# Side-chain replacements in a minibinder for a LysR-family regulator

The target is a LysR-family transcriptional regulator from Marinomonas, possibly just one domain of it.

Target sequence: MLNTQHLMTYKALVETGSFTQTAKQLGLTQPAISQHIQKLEKELGESLLIRHGRRIELTPAGQVLLKHIDQLEVCYRDFMTSWERVAEHAH

Starting binder sequence: PPRENYSPDQLEAVEEAEDLAADIERVLNGGDAGGGDTREEAFSPENIRWLLSNINDLLADVPEDEEATQALRDVKAKLEALR

In silico complex, binder last:
């Protein structure tokens, strides 16, 4: 299944448009960022990004993933909020 | 030529080249790749091809006489040796 950290790396890269800025923003190296993207692509069986020189463009599959990442993020945050209530009531 | 005569695109390319070369050198010298990735994972065959493509794109835009250009060529050669 898809790795949450890799999904957040992908979202950050798309938002900045820059491997350099994303590496600085996330505290990663550029080799790590490209590896996260390639692990996503391997699991999905589709390319997410196309290089045009130094510029990055999304493939159609990449656009589908981006559209759904925000919904996954909301779901994850809702779960974590609900889980805090479980831990609180368990004591 | 002095950097003061560079176009904005050339200045951006030099900065990107410096940062990419530094990141690759850091991981090559046993540094943390970040995000829990090992040096071996960061330099998989697939990732090396991706990094080499990025290096080649930057080399097309960085002025030939820049230190960043030599830094990119140095890391390019090291990555090619890992393939």
């Amino acid at each position: 299944m898809l790795n949450t950290q890799h999904l957040m790396t992908y979202k950050a890269l798309v938002e900045t448009g820059s491997f350099t800025q994303t590496a600085k923003q996330l505290g990663l190296t550029q080799p790590a960022i490209s590896q996260h993207i390639q692990k996503l692509e391997k699991e999905l069986g589709e390319s997410l990004l196309i290089r045009h020189g130094r510029r990055i463009e999304l493939t159609p599959a990449g656009q589908v993933l981006l559209k759904h990442i925000d919904q996954l993020e909301v779901c994850y945050r809702d779960f974590m909020t609900s889980w805090e209530r479980v831990a609180e009531h368990a004591h | 030529p002095p950097r003061e005569n560079y176009s904005p695109d050339q200045l951006e390319a030099v900065e990107e080249a410096e940062d990419l070369a530094a990141d690759i050198e850091r991981v090559l010298n046993g540094g943390d790749a970040g995000g829990g990735d090992t040096r071996e994972e960061a330099f998989s065959p697939e990732n090396i091809r991706w990094l080499l493509s990025n290096i080649n794109d930057l080399l097309a835009d960085v002025p030939e006489d820049e230190e960043a250009t030599q830094a990119l060529r140095d890391v390019k050669a090291k990555l090619e040796a890992l393939r």

Every structure and binding outcome here is a prediction, with no laboratory measurement behind it.

## Round 1: p.Glu16Asp/p.Asn54Met

The binder's Glu16, in helix 1, forms a salt bridge with target Arg54. Its Asn54, in helix 3, lies against target Arg51 and hydrogen-bonds to it.

Together the replacements give a predicted gain over the start, and this variant becomes the running best. Asp16 keeps the salt bridge and adds a hydrogen bond to target Thr20, while binder Glu12 also pairs with target Arg54. Met54 rests against target Phe19 and Arg51. Flexible, nonpolar methionine plausibly suits an aromatic ring and arginine's hydrocarbon stem, but either replacement could be responsible.

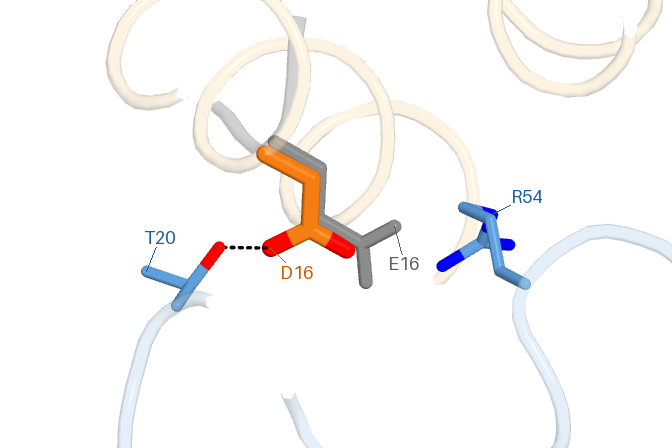
The p.Glu16Asp site, with the old side chain in gray, the new one in orange, and target Thr20 and Arg54 in blue. These views use one predicted model apiece and draw its polar contacts as dashes; a bond that most other predictions lack is treated as absent in the text.

## Round 2: p.Val27Leu/p.Ser53Asp

Val27 in binder helix 1 touches target Thr29, and Ser53 in helix 3 hydrogen-bonds to target Arg51.

The variant underperforms in silico and is set aside. Leu27 reaches target Pro31 as well as Thr29, but Asp53 only grazes the arginine, and binder Phe43 and Asn47 lose packing against target Pro31 and Ser34, respectively. The larger leucine may nudge neighboring contacts out of place.

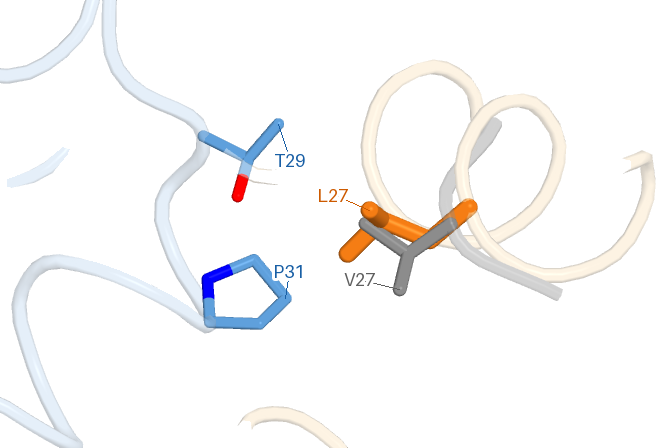
The p.Val27Leu site beside target Thr29 and Pro31.

## Round 3: p.Asp37Val

From a binder loop, Asp37 makes a hydrogen bond to target His36 and a salt bridge to target Lys39.

This single replacement is predicted to boost binding and is carried forward. Val37 gives up those polar links to nestle against target Ala32 and Gln35, and the backbone of binder Gly35 now bonds to target His36. Exposed polar interactions compete with water, so a compact nonpolar contact may be worth more here.

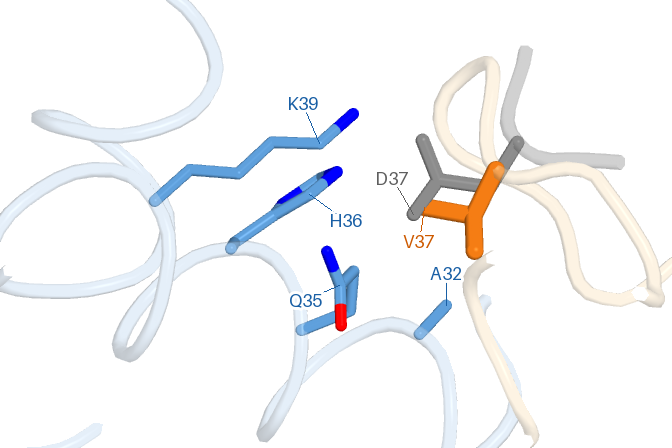
The p.Asp37Val site with target Ala32, Gln35, His36 and Lys39.

## Round 4: p.Asp19Ser/p.Arg26His/p.Trp50Val

In binder helix 1, Asp19 touches target Thr20 and pairs with target Lys24, while Arg26 hardly reaches target Thr29. Trp50 in helix 3 lies across target Phe19, Ser34 and Arg51.

By the model, this variant is more likely to bind, and all three replacements enter the running best. Ser19 stays against target Thr20 and trades the salt bridge for a hydrogen bond to target Gln30. His26 remains peripheral, and Val50 only brushes target Ser34 and Gln38. Shedding tryptophan's bulk might let the helix settle more comfortably, though the contacts do not single out a cause.

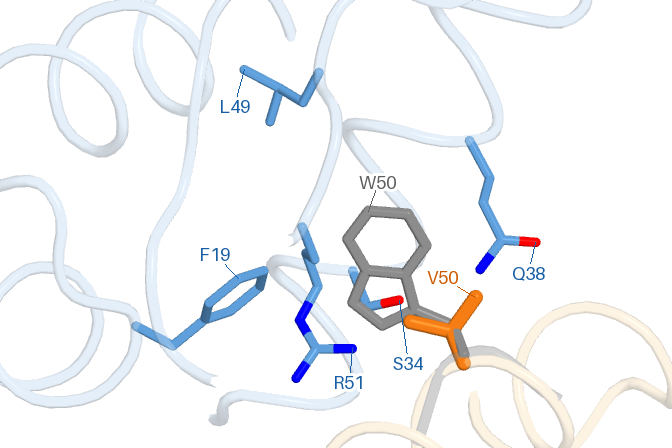
The p.Trp50Val site among target Phe19, Ser34, Gln38, Leu49 and Arg51.

## Round 5: p.Asp9Glu/p.Glu46Ser

Asp9 in binder helix 1 forms a salt bridge with target Arg54, whereas Glu46 in helix 3 scarcely meets target Gln38.

Predicted binding is essentially unchanged, so neither replacement is kept. Glu9 loses the bridge, and Ser46 gains a hydrogen bond to target Gln38. The effects may cancel, or both may be small.

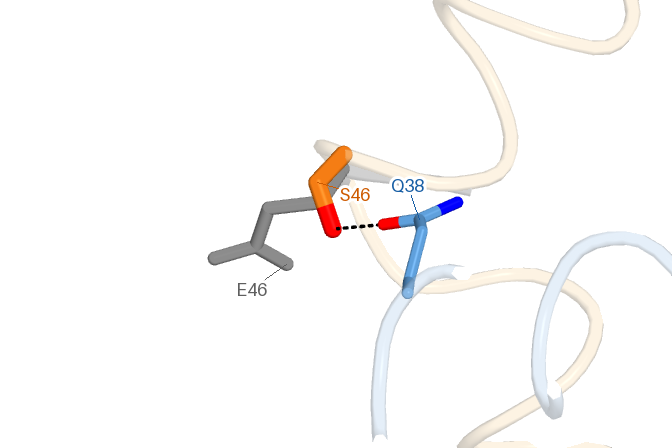
The p.Glu46Ser site next to target Gln38.

## Round 6: p.Glu15Asp/p.His26Asn/p.Ala33Arg

On binder helix 1, Glu15 pairs with target Lys24 and His26 skims target Thr29. The loop residue Ala33 hydrogen-bonds to that threonine through its backbone.

The variant draws level in silico, and the running best stands. Asp15 keeps the salt bridge, and Asn26 leans on target Thr29. Arg33 preserves the backbone-to-backbone bond while stretching along target Gly27, Leu28 and Thr29. Binder Ser19, however, loses its contacts, which may offset the added packing.

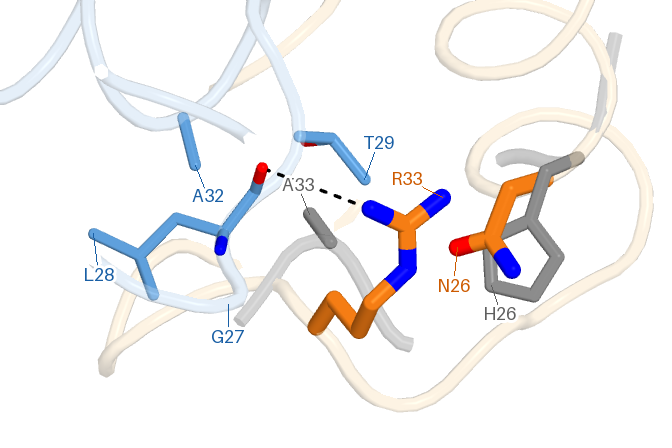
The p.Ala33Arg/p.His26Asn sites with target Gly27, Leu28, Thr29 and Ala32.

## Round 7: p.Ser19Gln/p.Ala33Arg/p.Asn47His

Binder Ser19 contacts target Thr20 and Gln30, and the Ala33 backbone holds target Thr29. Asn47, in helix 3, hydrogen-bonds to target Ser34, Gln38 and the backbone of Pro31.

The result is a large predicted loss, and nothing is retained. Gln19 lies against target Thr20 and Lys24, and Arg33 behaves as before. His47 touches target Pro31, Ser34, Gln35 and Gln38 but hydrogen-bonds only to the serine. Since Arg33 appears harmless in round 6, a reasonable suspect is histidine's failure to reproduce asparagine's bonding geometry, though Gln19 may contribute.

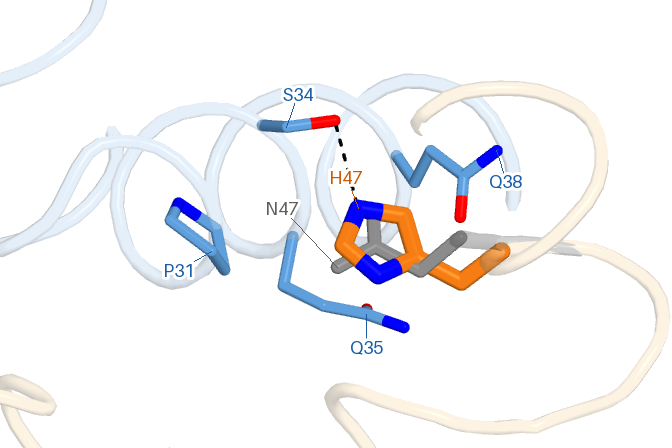
The p.Asn47His site facing target Pro31, Ser34, Gln35 and Gln38.

## Round 8: p.Ser19Ala/p.Phe43Trp/p.Ser53Asp

The binder's Ser19 and Ser53 hydrogen-bond to target Gln30 and Arg51, respectively. Phe43, in helix 2, has no lasting target contact in the running best.

By the model, binding is about as likely as before, and the variant is not adopted. Both serine bonds disappear, although Ala19 still touches target Thr20. Trp43 reaches target Pro31, and binder Glu41 and Ser44 gain hydrogen bonds to target Gln35. Either these additions compensate or the serine bonds matter little.

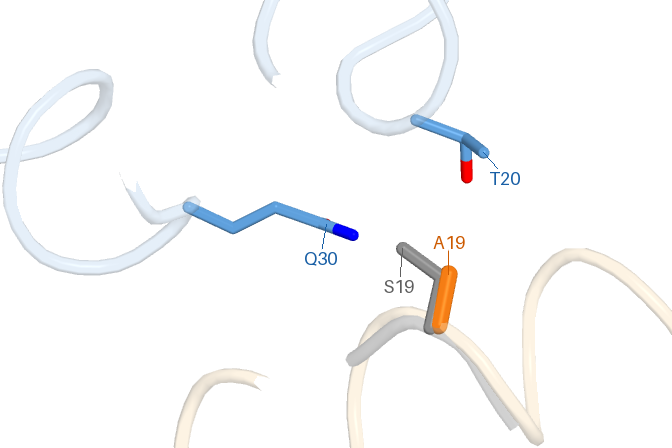
The p.Ser19Ala site near target Thr20 and Gln30.

## Round 9: p.Ser53Asp

Binder Ser53, a hydrogen-bond partner of target Arg51, is now replaced alone.

There is no appreciable predicted change, and serine stays. Asp53 makes only glancing contact with the arginine, showing that a nearby opposite charge does not guarantee a salt bridge. This also points toward Leu27 as the trouble in round 2, although the surrounding sequence differs there.

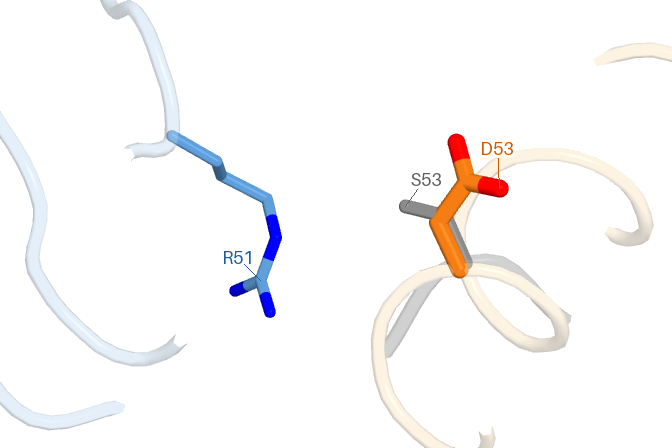
The p.Ser53Asp site beside target Arg51.

## Round 10: p.Val50Gln

Val50 in binder helix 3 makes only faint contact with target Ser34 and Gln38.

Glutamine performs about equally in silico, leaving valine in place. Gln50 comes near target Phe19, Ser34, Gln38 and Arg51 without engaging them firmly, and the backbone of binder Glu46 bonds to target Gln38. Close packing at this position seems dispensable.

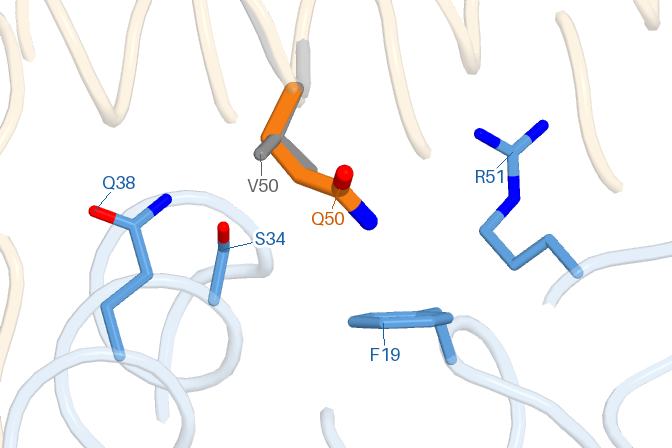
The p.Val50Gln site with target Phe19, Ser34, Gln38 and Arg51.

## Round 11: p.Glu46His

Binder Glu46 sits at the fringe of the interface, just within reach of target Gln38.

The replacement brings neither a predicted gain nor a loss and is dropped. His46 settles against target Gln38, but binder Asn47 loses its hold on that glutamine. One contact apparently substitutes for another.

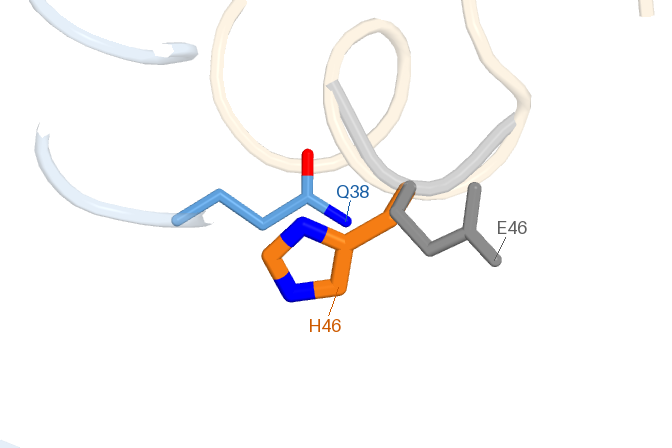
The p.Glu46His site alongside target Gln38.

## Round 12: p.Asp23Tyr/p.Leu51Tyr

Asp23 in binder helix 1 touches target Thr29 and hydrogen-bonds to the backbone of target Gln30. Leu51 in helix 3 rests on target Pro31.

This pair is predicted to diminish binding sharply, and the running best is unchanged. The binder cannot be placed reliably, so its new contacts are unknown. Target Gln30 begins a helix, where exposed backbone NH groups commonly welcome a carboxylate. Losing that partner, or crowding the site with aromatic rings, could explain the result.

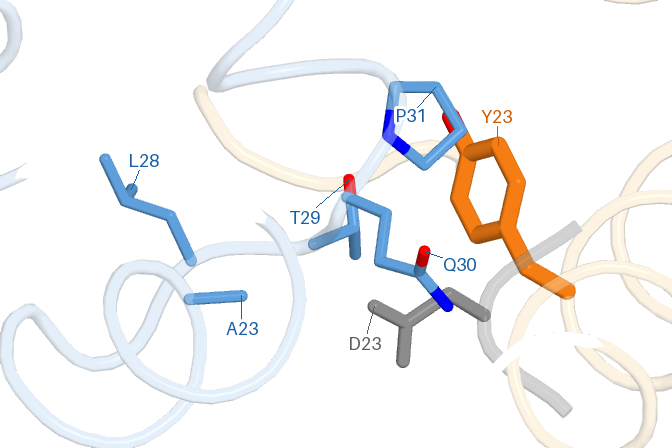
The p.Asp23Tyr site with target Ala23, Leu28, Thr29, Gln30 and Pro31.

## Round 13: p.Ala13Leu

Ala13 in binder helix 1 has only marginal contact with target Arg54.

Predicted binding holds steady, and alanine remains. Leu13 lies along the arginine, and binder Glu15 picks up contact with target Thr20. Extra nonpolar surface may offer little beside an arginine that already has acidic partners.

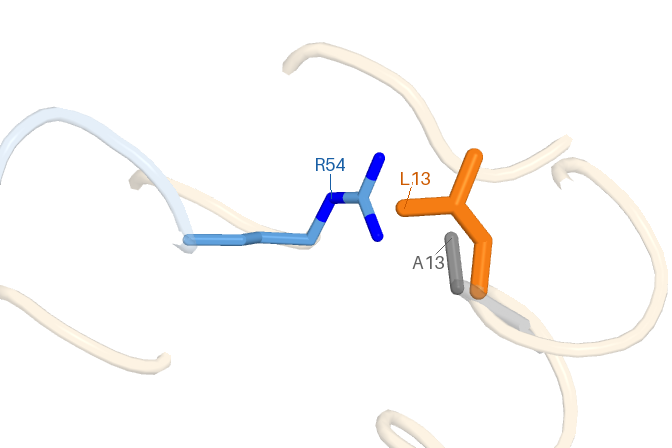
The p.Ala13Leu site next to target Arg54.

## Round 14: p.Leu20Ser/p.Asp57Thr

Leu20 in binder helix 1 sits against target Gln30. Asp57 in helix 3 forms a salt bridge with target Arg51 and touches target Gly53.

The variant is far less likely to bind, by the model, and is discarded. Ser20 still touches target Gln30 and even hydrogen-bonds to it, while Thr57 keeps only the glycine contact. Binder Glu15 and Ser19 also lose their partners. The missing charge, the loss of leucine's bulk, or both may unsettle the interface.

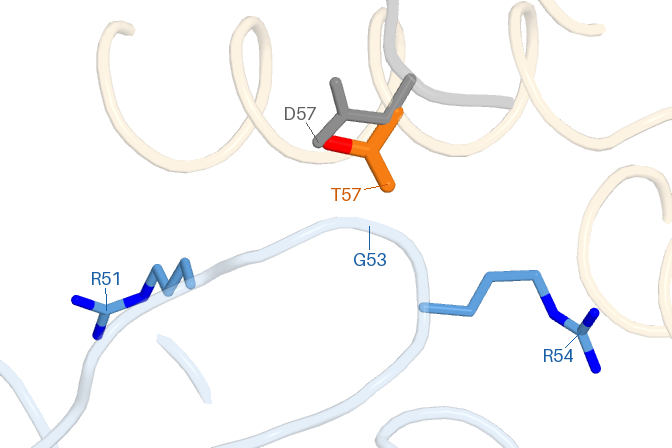
The p.Asp57Thr site facing target Arg51, Gly53 and Arg54.

## Round 15: p.Val27Asn/p.Gly35Leu/p.Val37Phe

Binder Val27 touches target Thr29. In the following loop, the Gly35 backbone bonds to target His36, and Val37 meets target Ala32 and Gln35.

A predicted loss follows, so the set is not carried forward. Asn27 adds a hydrogen bond to target Thr29 and Phe37 extends to target Pro31, but Leu35 has no stable contact, and binder Ala33 loses part of its bonding to the threonine. Glycine permits backbone shapes that other residues resist, so the bulkier loop may fit less well. The individual effects remain unresolved.

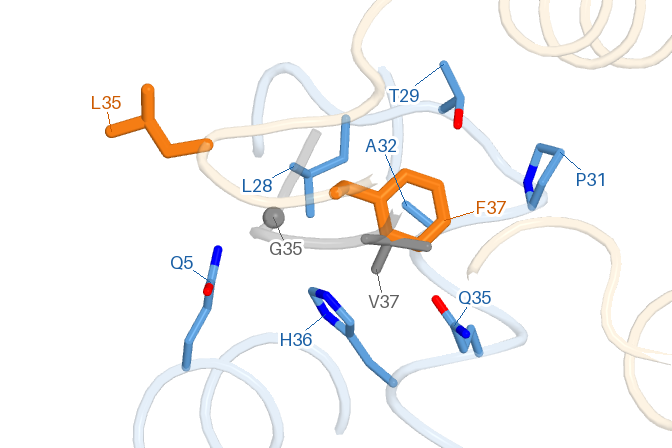
The p.Val37Phe/p.Gly35Leu sites with target residues including Thr29, Pro31, Ala32, Gln35 and His36.

## Round 16: p.Phe43Trp/p.Asn47Asp/p.Ala60Glu

Neither Phe43 in binder helix 2 nor Ala60 in helix 3 consistently touches the target. Asn47 supplies the hydrogen bonds to target Pro31, Ser34 and Gln38.

In silico the variant underperforms by a wide margin, and the running best stays. Trp43 again reaches target Pro31, and Glu60 finds no steady partner. Asp47 loses the whole network and merely touches target Gln35, while the binder's loop also sheds contacts. Aspartate resembles asparagine in shape, but its charged side chain cannot donate hydrogen bonds. With round 7, this suggests that the amide matters, though neither round isolates it.

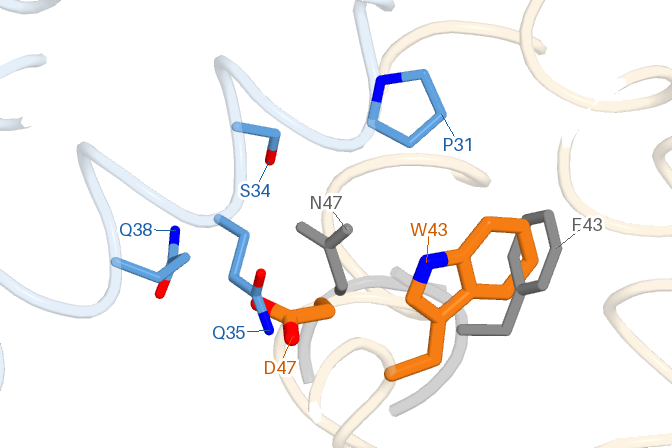
The p.Asn47Asp/p.Phe43Trp sites with target Pro31, Ser34, Gln35 and Gln38.

## Round 17: p.Asp23Tyr/p.Met54Trp

Binder Asp23 engages target Thr29 and the Gln30 backbone, while Met54 lies against target Phe19 and Arg51.

The predicted loss is large, and neither replacement is kept. No trustworthy arrangement of the complex emerges, so contacts cannot explain it. Tyr23 is shared with round 12 and is the natural suspect, but each time it comes with another bulky replacement.

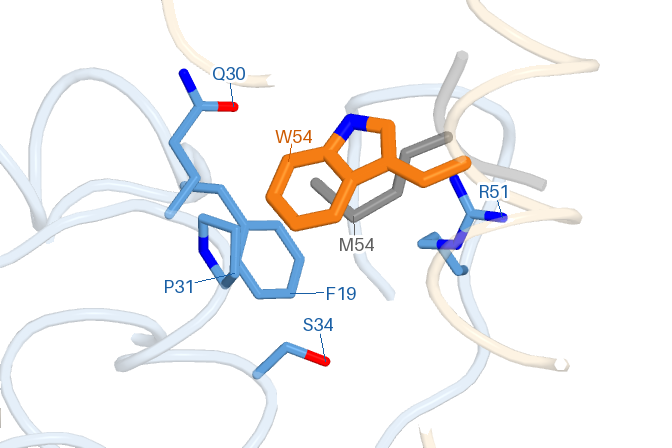
The p.Met54Trp site among target Phe19, Gln30, Pro31, Ser34 and Arg51.

## Round 18: p.Glu4Arg/p.Ser19Ala/p.Ser53Asp

Glu4, in the binder's opening loop, has no regular target partner. Ser19 contacts target Thr20 and Gln30, and Ser53 bonds to target Arg51.

The model finds this variant about equally likely to bind, and it is not adopted. Arg4 stays unengaged, Ala19 retains only the threonine contact, and Asp53 again grazes the arginine. With no Trp43 to compensate this time, both serine hydrogen bonds look dispensable.

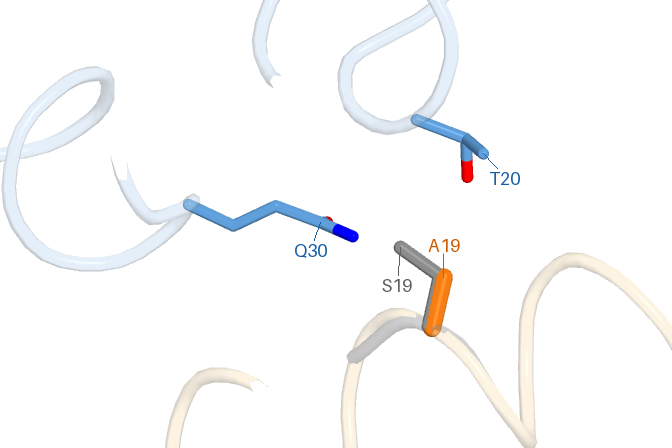
The p.Ser19Ala site with target Thr20 and Gln30.

## The overall best design

The round 4 variant, carrying p.Glu16Asp/p.Asp19Ser/p.Arg26His/p.Asp37Val/p.Trp50Val/p.Asn54Met, is the overall best. By the model, it is far more likely to bind than the start, and its interface is predicted with confidence.

Final binder sequence: PPRENYSPDQLEAVEDAESLAADIEHVLNGGDAGGGVTREEAFSPENIRVLLSMINDLLADVPEDEEATQALRDVKAKLEALR

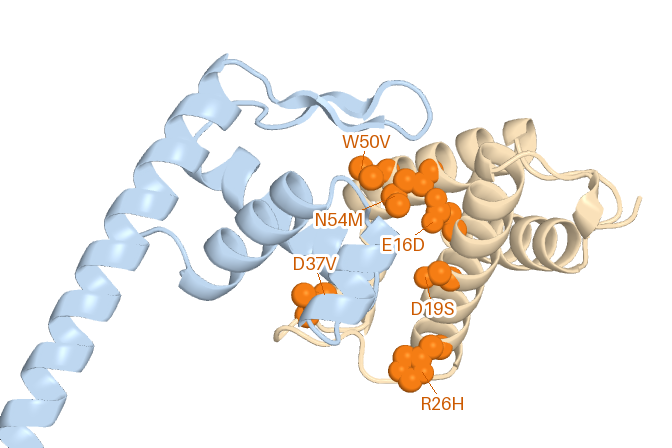
The whole final complex, with the target in pale blue, the binder in pale orange, and side chains that differ from the start as orange spheres.

## What this target wants from a binder

The predictions favor a close fit around the target stretch from Thr29 to Gln38. On the binder, that means aspartate at 23 for the exposed backbone at the start of the target helix, asparagine at 47 to donate and accept hydrogen bonds, and aliphatic side chains at 20, 27 and 51. In the binder's loop, they favor backbone bonds from position 33 and Gly35, with a compact, nonpolar residue at 37. Only Val37 has a benefit shown in isolation; the other preferences are inferred from combined replacements.

Around target Arg51 and Arg54, the favored design offers acidic side chains at binder positions 9, 16, 57 and 61, with Met54 spanning target Phe19 and Arg51. Binder positions 13, 19, 46 and 53 appear more forgiving, and 50 accepts valine or glutamine.

The predictions argue against tyrosine at binder position 23 combined with large aromatics at 51 or 54, and against histidine or aspartate at 47. They also disfavor giving up Leu20 and Asp57 together, and suggest caution in changing Val27 or adding bulk at 35 and 37. Extra contacts at the rim bring little predicted benefit, so preserving the central fit comes first.